# Side-chain swaps in an antibody against the sFRP-1 NTR domain

A loop tryptophan, flanked by lysines and an arginine, marked the site on the NTR domain of mouse secreted frizzled-related protein 1 where an antibody Fv was modelled. All structures and binding effects described here were computed, and only experiments could confirm them.

Target sequence: CPPCDNELKSEAIIEHLCASEFALRMKIKEVKKENGDKKIVPKKKKPLKLGPIKKKELKRLVLFLKNGADCPCHQLDNLSHNFLIMGRKVKSQYLLTAIHKWDKKNKEFKNFMKRMKNHEC

Starting Fv: VH: QVQLVQSGAEVKKPGSSVKVSCKASGGSFSNYVFSWVRQAPGQGLEYLGWINPRNDDTKYNEKFKGRVTITADKSTSTAYMELSSLRSEDTAVYYCARMGIEYKLSGPTDYWGQGTMVTVSS VL: DVVMTQSPLSLPVTLGQPASISCRSSQSVDDDDFGSFLYWFQQRPGQSPRRLIYKASNRASGVPDRFSGSGSGTDFTLKISRVEAEDVGVYYCMQSLKFPPTFGQGTKLEIK

A model of the two together, with the target as the first chain:
Amino acid sequence: CPPCDNELKSEAIIEHLCASEFALRMKIKEVKKENGDKKIVPKKKKPLKLGPIKKKELKRLVLFLKNGADCPCHQLDNLSHNFLIMGRKVKSQYLLTAIHKWDKKNKEFKNFMKRMKNHEC
Amino acid sequence: QVQLVQSGAEVKKPGSSVKVSCKASGGSFSNYVFSWVRQAPGQGLEYLGWINPRNDDTKYNEKFKGRVTITADKSTSTAYMELSSLRSEDTAVYYCARMGIEYKLSGPTDYWGQGTMVTVSS
Amino acid sequence: DVVMTQSPLSLPVTLGQPASISCRSSQSVDDDDFGSFLYWFQQRPGQSPRRLIYKASNRASGVPDRFSGSGSGTDFTLKISRVEAEDVGVYYCMQSLKFPPTFGQGTKLEIK
Repeated sequence: CPPCDNELKSEAIIEHLCASEFALRMKIKEVKKENGDKKIVPKKKKPLKLGPIKKKELKRLVLFLKNGADCPCHQLDNLSHNFLIMGRKVKSQYLLTAIHKWDKKNKEFKNFMKRMKNHEC
Repeated sequence: QVQLVQSGAEVKKPGSSVKVSCKASGGSFSNYVFSWVRQAPGQGLEYLGWINPRNDDTKYNEKFKGRVTITADKSTSTAYMELSSLRSEDTAVYYCARMGIEYKLSGPTDYWGQGTMVTVSS
Repeated sequence: DVVMTQSPLSLPVTLGQPASISCRSSQSVDDDDFGSFLYWFQQRPGQSPRRLIYKASNRASGVPDRFSGSGSGTDFTLKISRVEAEDVGVYYCMQSLKFPPTFGQGTKLEIK
């Protein structure tokens, strides 16, 4: 399965952020299966970096975990949380590269936010 | 090392247009948003707008919308700002900058061009 | 647009003494997740601006530790603990929370 239960460690979050083209804080409205992929429909999106995503596209953004339809993705069992979601554009689709819980009380997440003030990739 | 080098000074008549260039070197051009800021003589700074060269998305200060056009050429790593229907109050130094202020997690570094003086006189 | 108001507009300072510049915004420039979208810039005579402080209190790359920023909400302060000759210039605050980014009027720092 593609990675969709990413560990909440500051080094991993920074690595994924630097390897990814876009990153957003969001809530997830729903998760669906579509043609062997896991389709993620966001709501309440707050971009950290847009990369290839145009501002006009943001309102109707959908994201795919390629070949992930049957992956368990335990983080997505509870959609009441905010998430830090990262990805890249491949052809006409926005594909996920990392999913992290947006957990402001978590020490590793706090450390990530502090380190990101330097913008080193 | 990142450098932003702008085109030279221009003298223009009222009603004409000016196009200022900003060539970036020493970094990835398409991965960063470029801003344009101006400064009238003896005055403060005024923000014009930005461009994302990856997808050509732009955003303009409403004060200048309709007169300002910001473009980018990825093949030459150059951003452009064109201001039309020039008036004497458009006399200013025009700067391009990579400020990162469009990112929620903006960082410690900015880069500014040397500025381009545009003088509008009859 | 968010109005940024600096005081003083002219700041003569004796070499080696501290300096303090105030910046007030017409509305809060804080974000719940990302802090204060408040920046300080220095423009030396004849030069382009450069960033001194980002997100209200963080020093930019290469900025001496005699510069510090503080504040939140609508009230912000830039301090220079010991003014040096190279600090002569104009200092601007800027907010970027609400588009368009807007600058204060500038504070001209001079050695008296």

Residues were numbered sequentially along each chain, without an antibody numbering scheme. In the starting model, CDR-L1 faced the basic patch around target Trp102, CDR-H3 reached target Leu48 and nearby methionines, and CDR-H2 lay along target Gly51 to Lys55. Each swap was made on the running best, initially this Fv.

## Step 1: heavy asparagine 55 to glutamate

Predicted binding was greatly impaired by swapping heavy asparagine 55 to glutamate. The CDR-H2 asparagine had hydrogen-bonded to the backbone of target Pro52 and rested against target Lys54. With glutamate, the Fv could not be placed reliably; perhaps the longer side chain fitted poorly beside this loop.

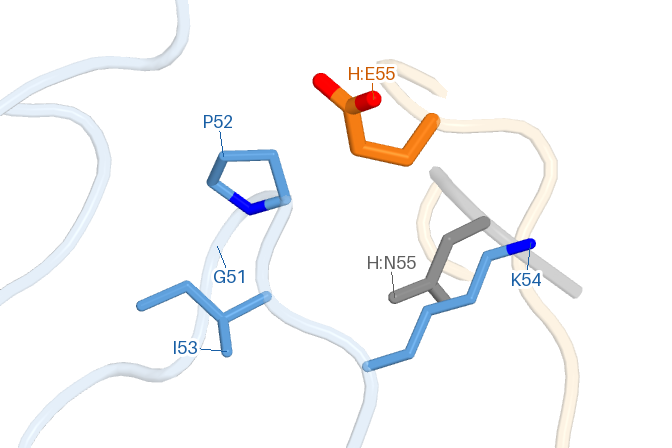
Heavy asparagine 55 (gray) to glutamate (orange), with target Gly51 through Lys54 in blue. Only one of the repeated predictions is pictured each time, with dashes for its possible hydrogen bonds; only those that persist from model to model count as bonds in the text.

## Step 2: light aspartate 33 to valine

With light aspartate 33 changed to valine, modelled binding was diminished. The CDR-L1 aspartate had formed salt bridges with target Arg25, Lys46 and Lys104. Valine lay against target Lys46 and Trp102 but offered no charge, and a new bridge from light Asp32 to target Arg25 apparently could not compensate.

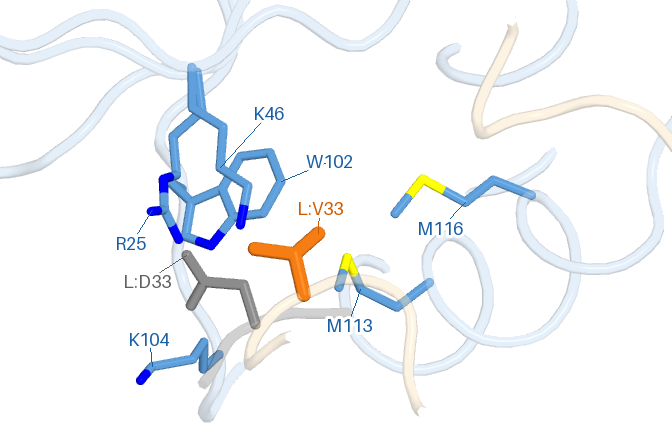
Light aspartate 33 to valine, with target Arg25, Lys46, Trp102 and Lys104.

## Step 3: heavy arginine 54 to leucine

Heavy arginine 54 to leucine was flagged for a large predicted affinity loss. In CDR-H2, the arginine had paired with target Glu21 while lying across target Gly51 and Pro52. Leucine could supply hydrocarbon surface but no ion pair, which may explain why no dependable binding arrangement emerged.

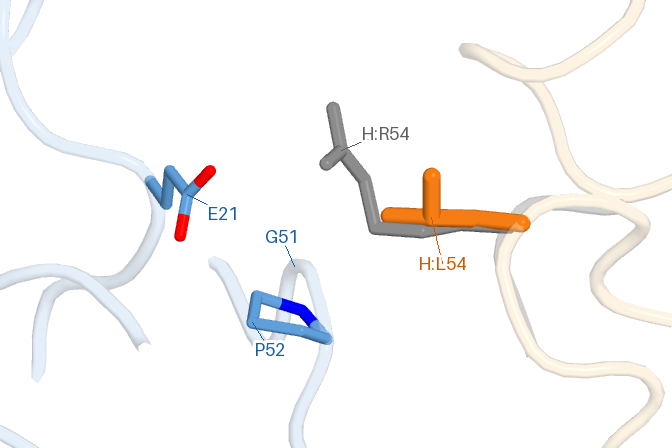
Heavy arginine 54 to leucine, with target Glu21, Gly51 and Pro52.

## Step 4: light aspartate 31 to tyrosine

Swapping light aspartate 31 to tyrosine reduced computed affinity. A CDR-L1 salt bridge to target Lys46 became simple packing, and light Asp33 lost its own bridge to that lysine. Heavy Glu102 gained an ion pair with target Lys55, but losing the charge pairing at target Lys46 probably mattered more.

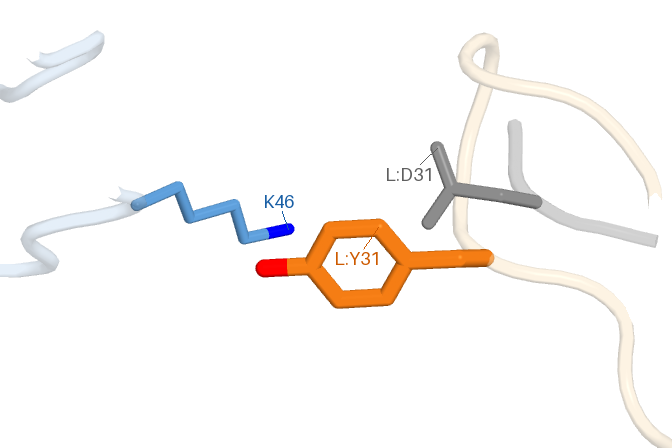
Light aspartate 31 to tyrosine, beside target Lys46.

## Step 5: heavy arginine 54 to histidine

Relative to the running best, predicted affinity decreased after heavy arginine 54 was changed to histidine. Shorter and mostly neutral, histidine was unlikely to replace the salt bridge to target Glu21. The loss was milder than with leucine, but the complex was too uncertain to show why.

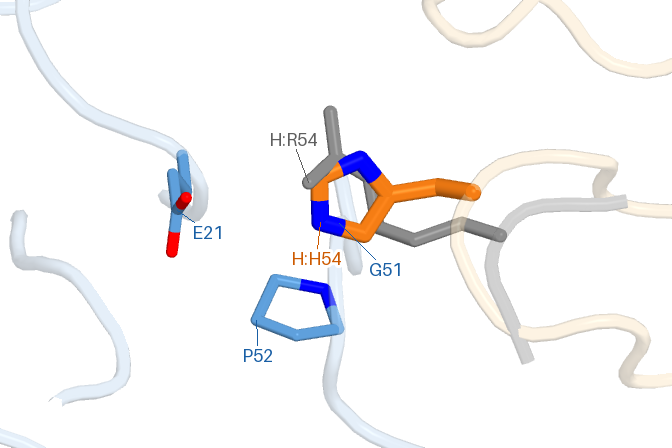
Heavy arginine 54 to histidine, near target Glu21, Gly51 and Pro52.

## Step 6: heavy leucine 105 to aspartate

The heavy leucine 105 to aspartate variant was impaired in modelled binding. This CDR-H3 leucine had nestled against target Leu48, Met113 and Met116. The Fv shifted, and aspartate paired with target Lys117 instead. That salt bridge seemed a poor exchange for covering a hydrophobic patch.

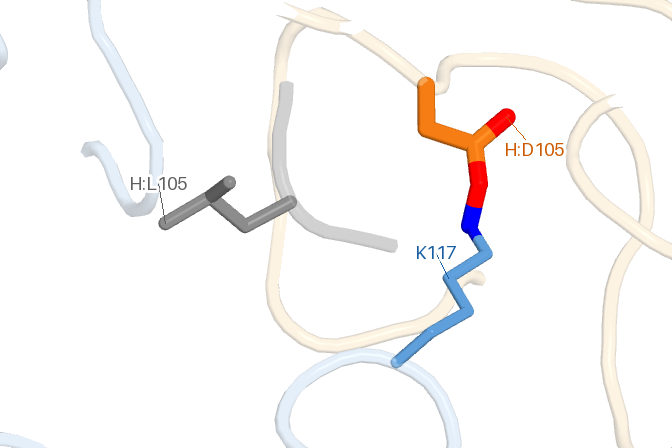
Heavy leucine 105 to aspartate, with target Lys117 and the old binder overlaid on the new pose.

## Step 7: heavy asparagine 55 to lysine

With heavy asparagine 55 changed to lysine, predicted binding was sharply diminished. No trustworthy placement remained to compare with asparagine's contacts at target Pro52 and Lys54. Since glutamate had fared similarly with the opposite charge, length, or charge of either sign, was the likely obstacle.

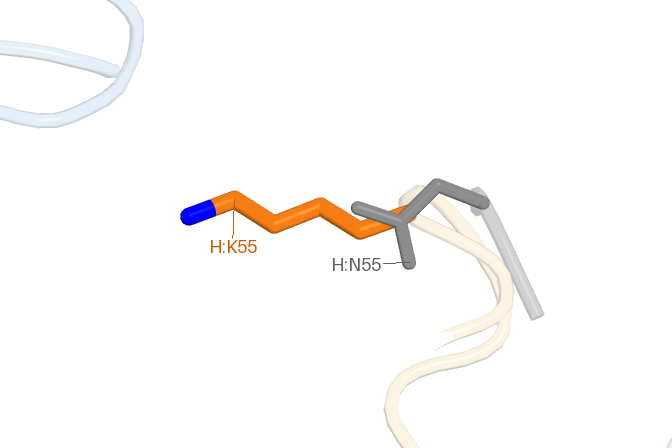
Heavy asparagine 55 to lysine, with the old binder overlaid on the new pose and no target residue near enough to draw.

## Step 8: heavy glycine 107 to serine

Heavy glycine 107 to serine registered as making little difference to predicted affinity. The CDR-H3 glycine had grazed target Lys117 and His119, and serine merely brushed target His119 and Glu120. This peripheral position apparently had room for a small side chain but little use for it.

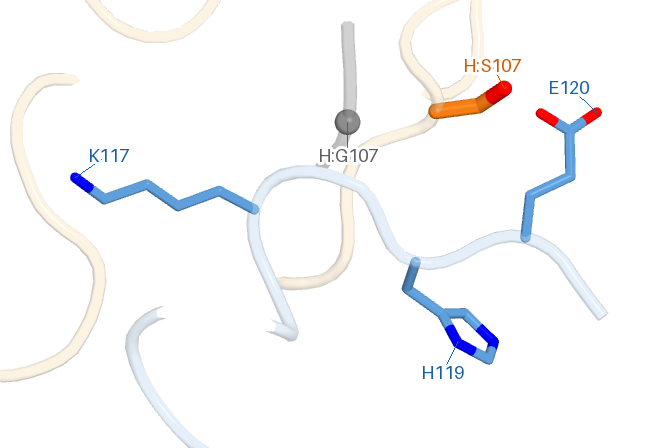
Heavy glycine 107 to serine, with target Lys117, His119 and Glu120.

## Step 9: heavy leucine 105 to tyrosine

Swapping heavy leucine 105 to tyrosine was roughly neutral for computed affinity. The ring kept contact with target Leu48 and Met116 and exchanged target Met113 for Leu17, suggesting that it could cover the hydrophobic patch. Elsewhere, changes may have cancelled: heavy Arg54 traded its salt bridge with target Glu21 for a hydrogen bond to that residue's backbone, while heavy Asp57 gained a bridge to target Lys55.

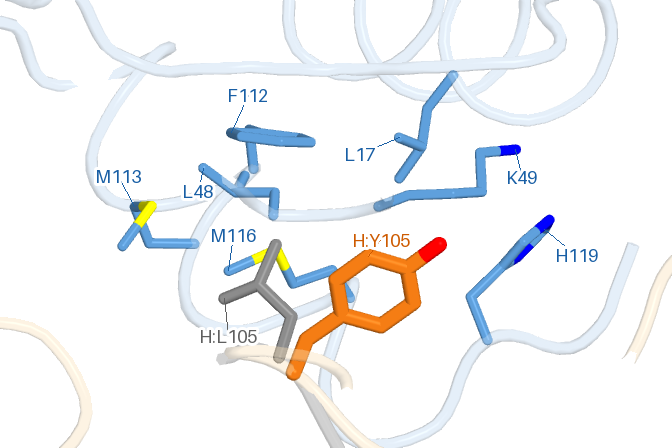
Heavy leucine 105 to tyrosine, among target Leu17, Leu48, Met113 and Met116.

## Step 10: light asparagine 58 to glutamine

Predicted affinity was essentially maintained after light asparagine 58 was changed to glutamine. The CDR-L2 asparagine had scarcely reached target Lys117, whereas the longer amide hydrogen-bonded to target Asn118. Such a bond may have added little because it only replaced bonds to water.

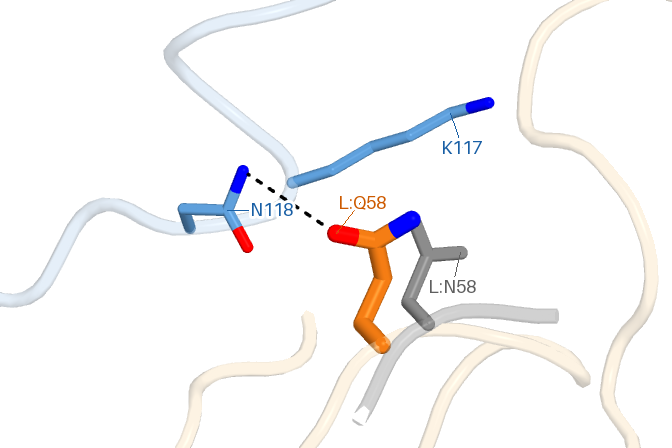
Light asparagine 58 to glutamine, with target Lys117 and Asn118.

## Step 11: heavy arginine 54 to phenylalanine

Modelled binding was severely impaired by swapping heavy arginine 54 to phenylalanine. As with leucine and histidine, the Fv found no convincing position. Together, these swaps suggested that bulk over target Gly51 and Pro52 could not replace arginine's long, charged reach toward target Glu21.

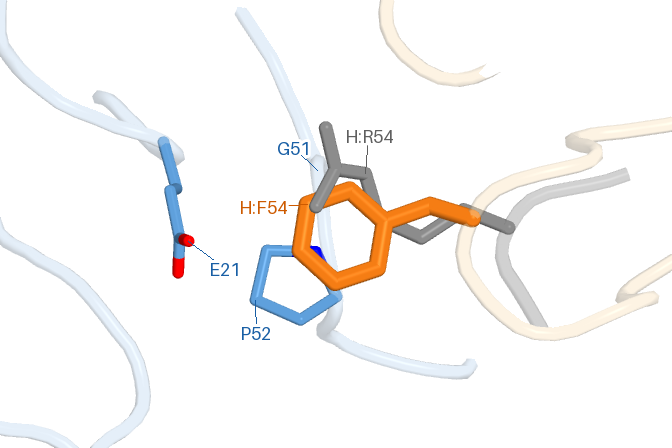
Heavy arginine 54 to phenylalanine, with target Glu21, Gly51 and Pro52.

## Step 12: heavy asparagine 55 to serine

With heavy asparagine 55 changed to serine, predicted binding was slightly enhanced, and this variant became the running best. Serine rested on target Pro52, giving up the hydrogen bond there and the contact with target Lys54. Target Lys55 gained a salt bridge to heavy Asp57 and a hydrogen bond to the heavy Thr58 backbone, and no longer sat near the like-charged heavy Lys59.

A small residue may have let CDR-H2 settle more comfortably. However, the same rearrangement had appeared in steps 8 and 9 without a net gain, so it was at most a partial explanation.

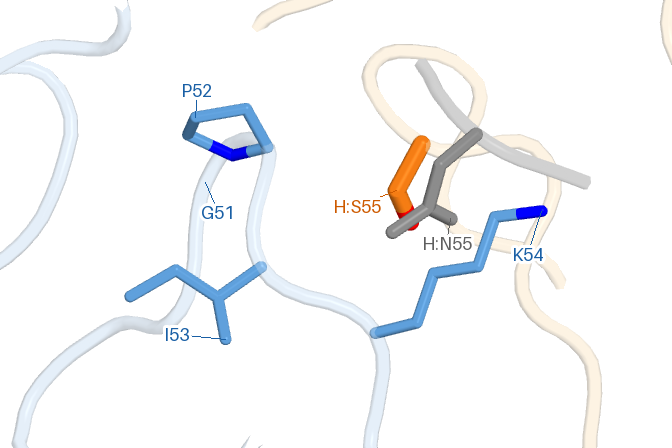
Heavy asparagine 55 to serine, beside target Gly51 through Lys54.

## Step 13: light aspartate 31 to histidine

Light aspartate 31 to histidine was flagged for a steep loss of computed affinity. The swap removed a carboxylate that had paired with target Lys46, and the new contacts could not be assigned with confidence. As with tyrosine, the missing negative charge was a plausible cause.

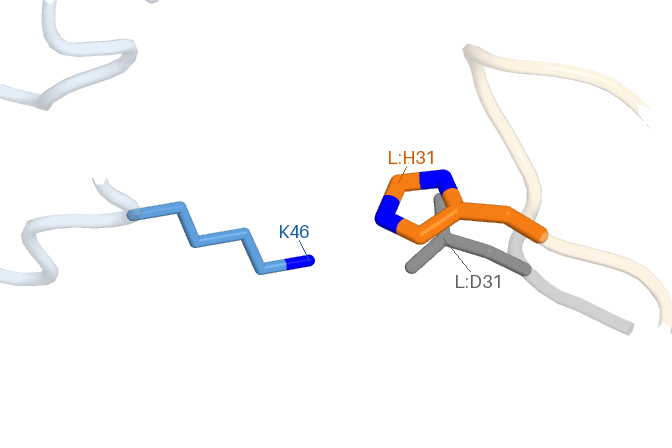
Light aspartate 31 to histidine, with target Lys46.

## Step 14: heavy asparagine 31 to lysine

Swapping heavy asparagine 31 to lysine enhanced predicted affinity, and the lysine joined heavy Ser55 in the running best. The CDR-H1 asparagine had made no consistent contact with the target, and lysine only skimmed target Cys18. So faint a contact did not explain the gain.

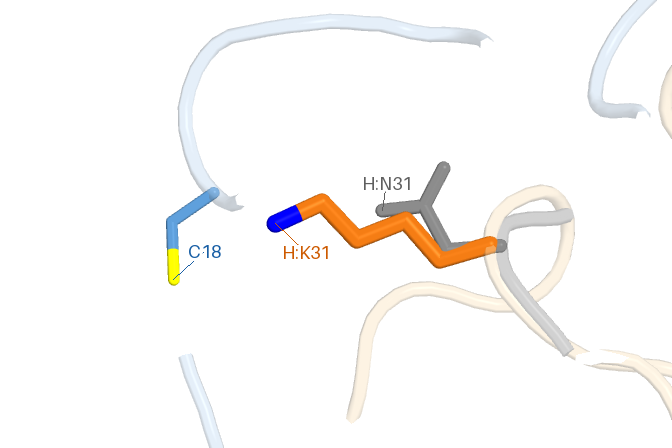
Heavy asparagine 31 to lysine, near target Cys18.

## Step 15: heavy threonine 109 to isoleucine

Against the running best, modelled affinity decreased after heavy threonine 109 was changed to isoleucine. The CDR-H3 threonine had hydrogen-bonded to target Glu120, whereas isoleucine, lacking a hydroxyl, made no lasting contact. The lost bond probably contributed, although contacts elsewhere also changed.

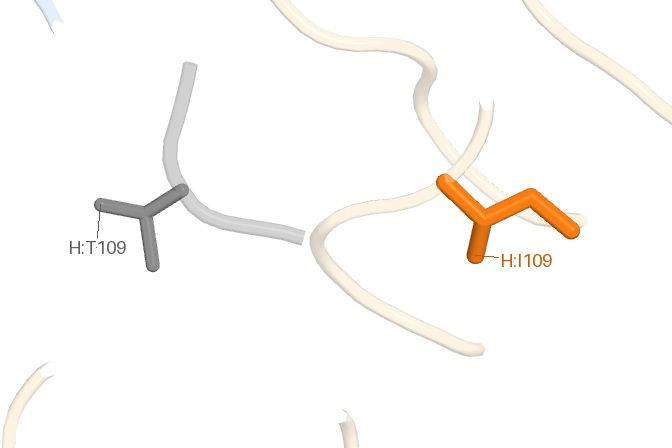
Heavy threonine 109 to isoleucine, with the old binder overlaid on the new pose and no target residue within drawing range.

## Step 16: light aspartate 33 to tyrosine

The light aspartate 33 to tyrosine variant was greatly impaired in predicted binding. It lacked the charge that had engaged target Arg25, Lys46 and Lys104, and yielded no reliable complex. The penalty exceeded valine's, perhaps because the ring also crowded the space beside target Trp102.

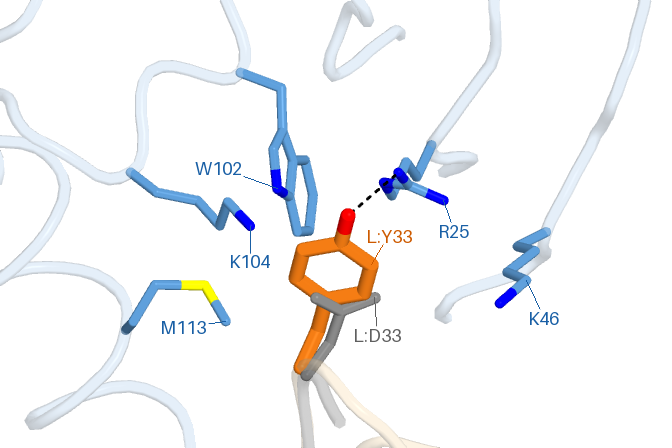
Light aspartate 33 to tyrosine, with target Arg25, Lys46, Trp102 and Lys104.

## Step 17: light aspartate 31 to glutamate

Light aspartate 31 to glutamate registered as about neutral for computed affinity and was not carried forward. Glutamate preserved the salt bridge to target Lys46 and added packing, although light Asp33 lost its bridge to that lysine. Set beside tyrosine and histidine, this suggested that charge mattered more than exact length.

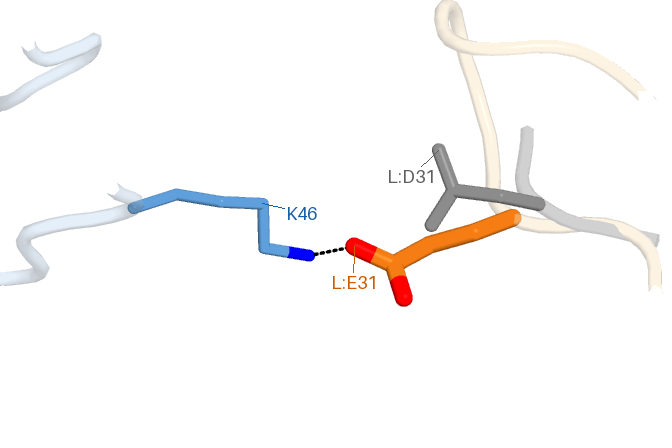
Light aspartate 31 to glutamate, beside target Lys46.

## Step 18: light aspartate 33 to phenylalanine

Light aspartate 33 to phenylalanine was flagged for a large predicted affinity loss. Without the carboxylate facing the target's basic cluster, the Fv's placement was again uncertain. The resemblance to tyrosine pointed to what both rings shared: considerable bulk and no negative charge.

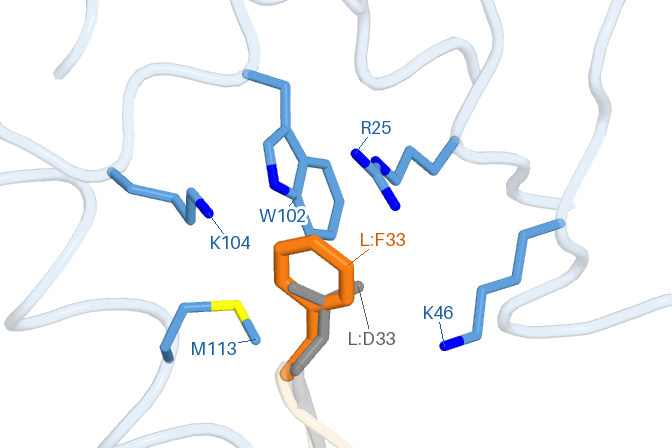
Light aspartate 33 to phenylalanine, among target Arg25, Lys46, Trp102 and Lys104.

## Step 19: heavy proline 108 to lysine

Swapping heavy proline 108 to lysine enhanced modelled affinity, and the variant became the running best. The CDR-H3 proline had only brushed target Glu120, whereas lysine lay against target Asn118. The added reach or a freer backbone may have helped; the lysine showed no salt bridge.

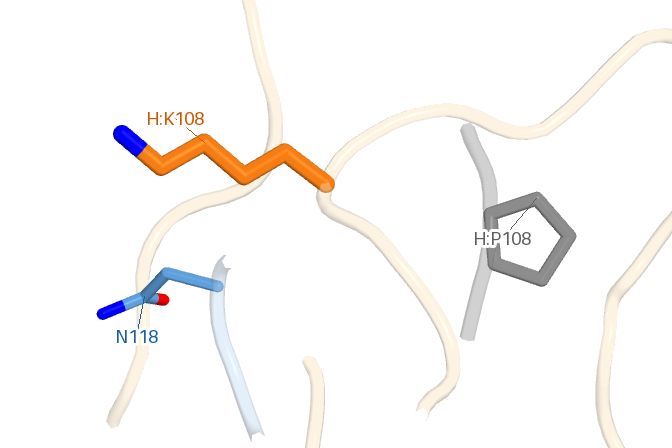
Heavy proline 108 to lysine, with target Asn118 and the old binder overlaid on the new pose.

## Heavy Lys31, Ser55 and Lys108 together

The best design overall carried three heavy-chain swaps: asparagine 55 to serine, asparagine 31 to lysine and proline 108 to lysine. Its predicted binding was far better than that of the starting Fv, although confidence in the modelled interface was only moderate.

Final Fv: VH: QVQLVQSGAEVKKPGSSVKVSCKASGGSFSKYVFSWVRQAPGQGLEYLGWINPRSDDTKYNEKFKGRVTITADKSTSTAYMELSSLRSEDTAVYYCARMGIEYKLSGKTDYWGQGTMVTVSS VL: DVVMTQSPLSLPVTLGQPASISCRSSQSVDDDDFGSFLYWFQQRPGQSPRRLIYKASNRASGVPDRFSGSGSGTDFTLKISRVEAEDVGVYYCMQSLKFPPTFGQGTKLEIK

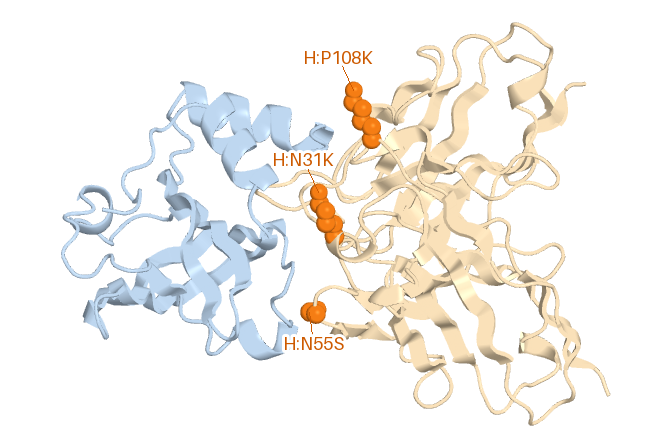
The final complex, with the target in pale blue, the binder in pale orange and the swapped side chains as orange spheres.

## What this target wanted from a binder

On the light chain, the predictions favored acids facing the basic patch around target Trp102. Light position 33 was best left as aspartate, against target Arg25, Lys46 and Lys104, while light position 31 accepted aspartate or glutamate opposite target Lys46. Every uncharged replacement tried at these positions lowered predicted affinity.

On the heavy chain, they favored Arg54 reaching target Glu21, a small polar residue at position 55 beside target Pro52, leucine or tyrosine at 105 over target Leu48 and Met116, and Thr109 near target Glu120. Lysine was preferred at heavy positions 31 and 108, for reasons the contacts left unclear, while modest changes at heavy 107 and light 58 made little difference.

The predictions argued against long charged side chains at heavy 55, an acid at heavy 105, isoleucine at heavy 109, replacing heavy Arg54, and putting aromatic rings in place of light Asp31 or Asp33.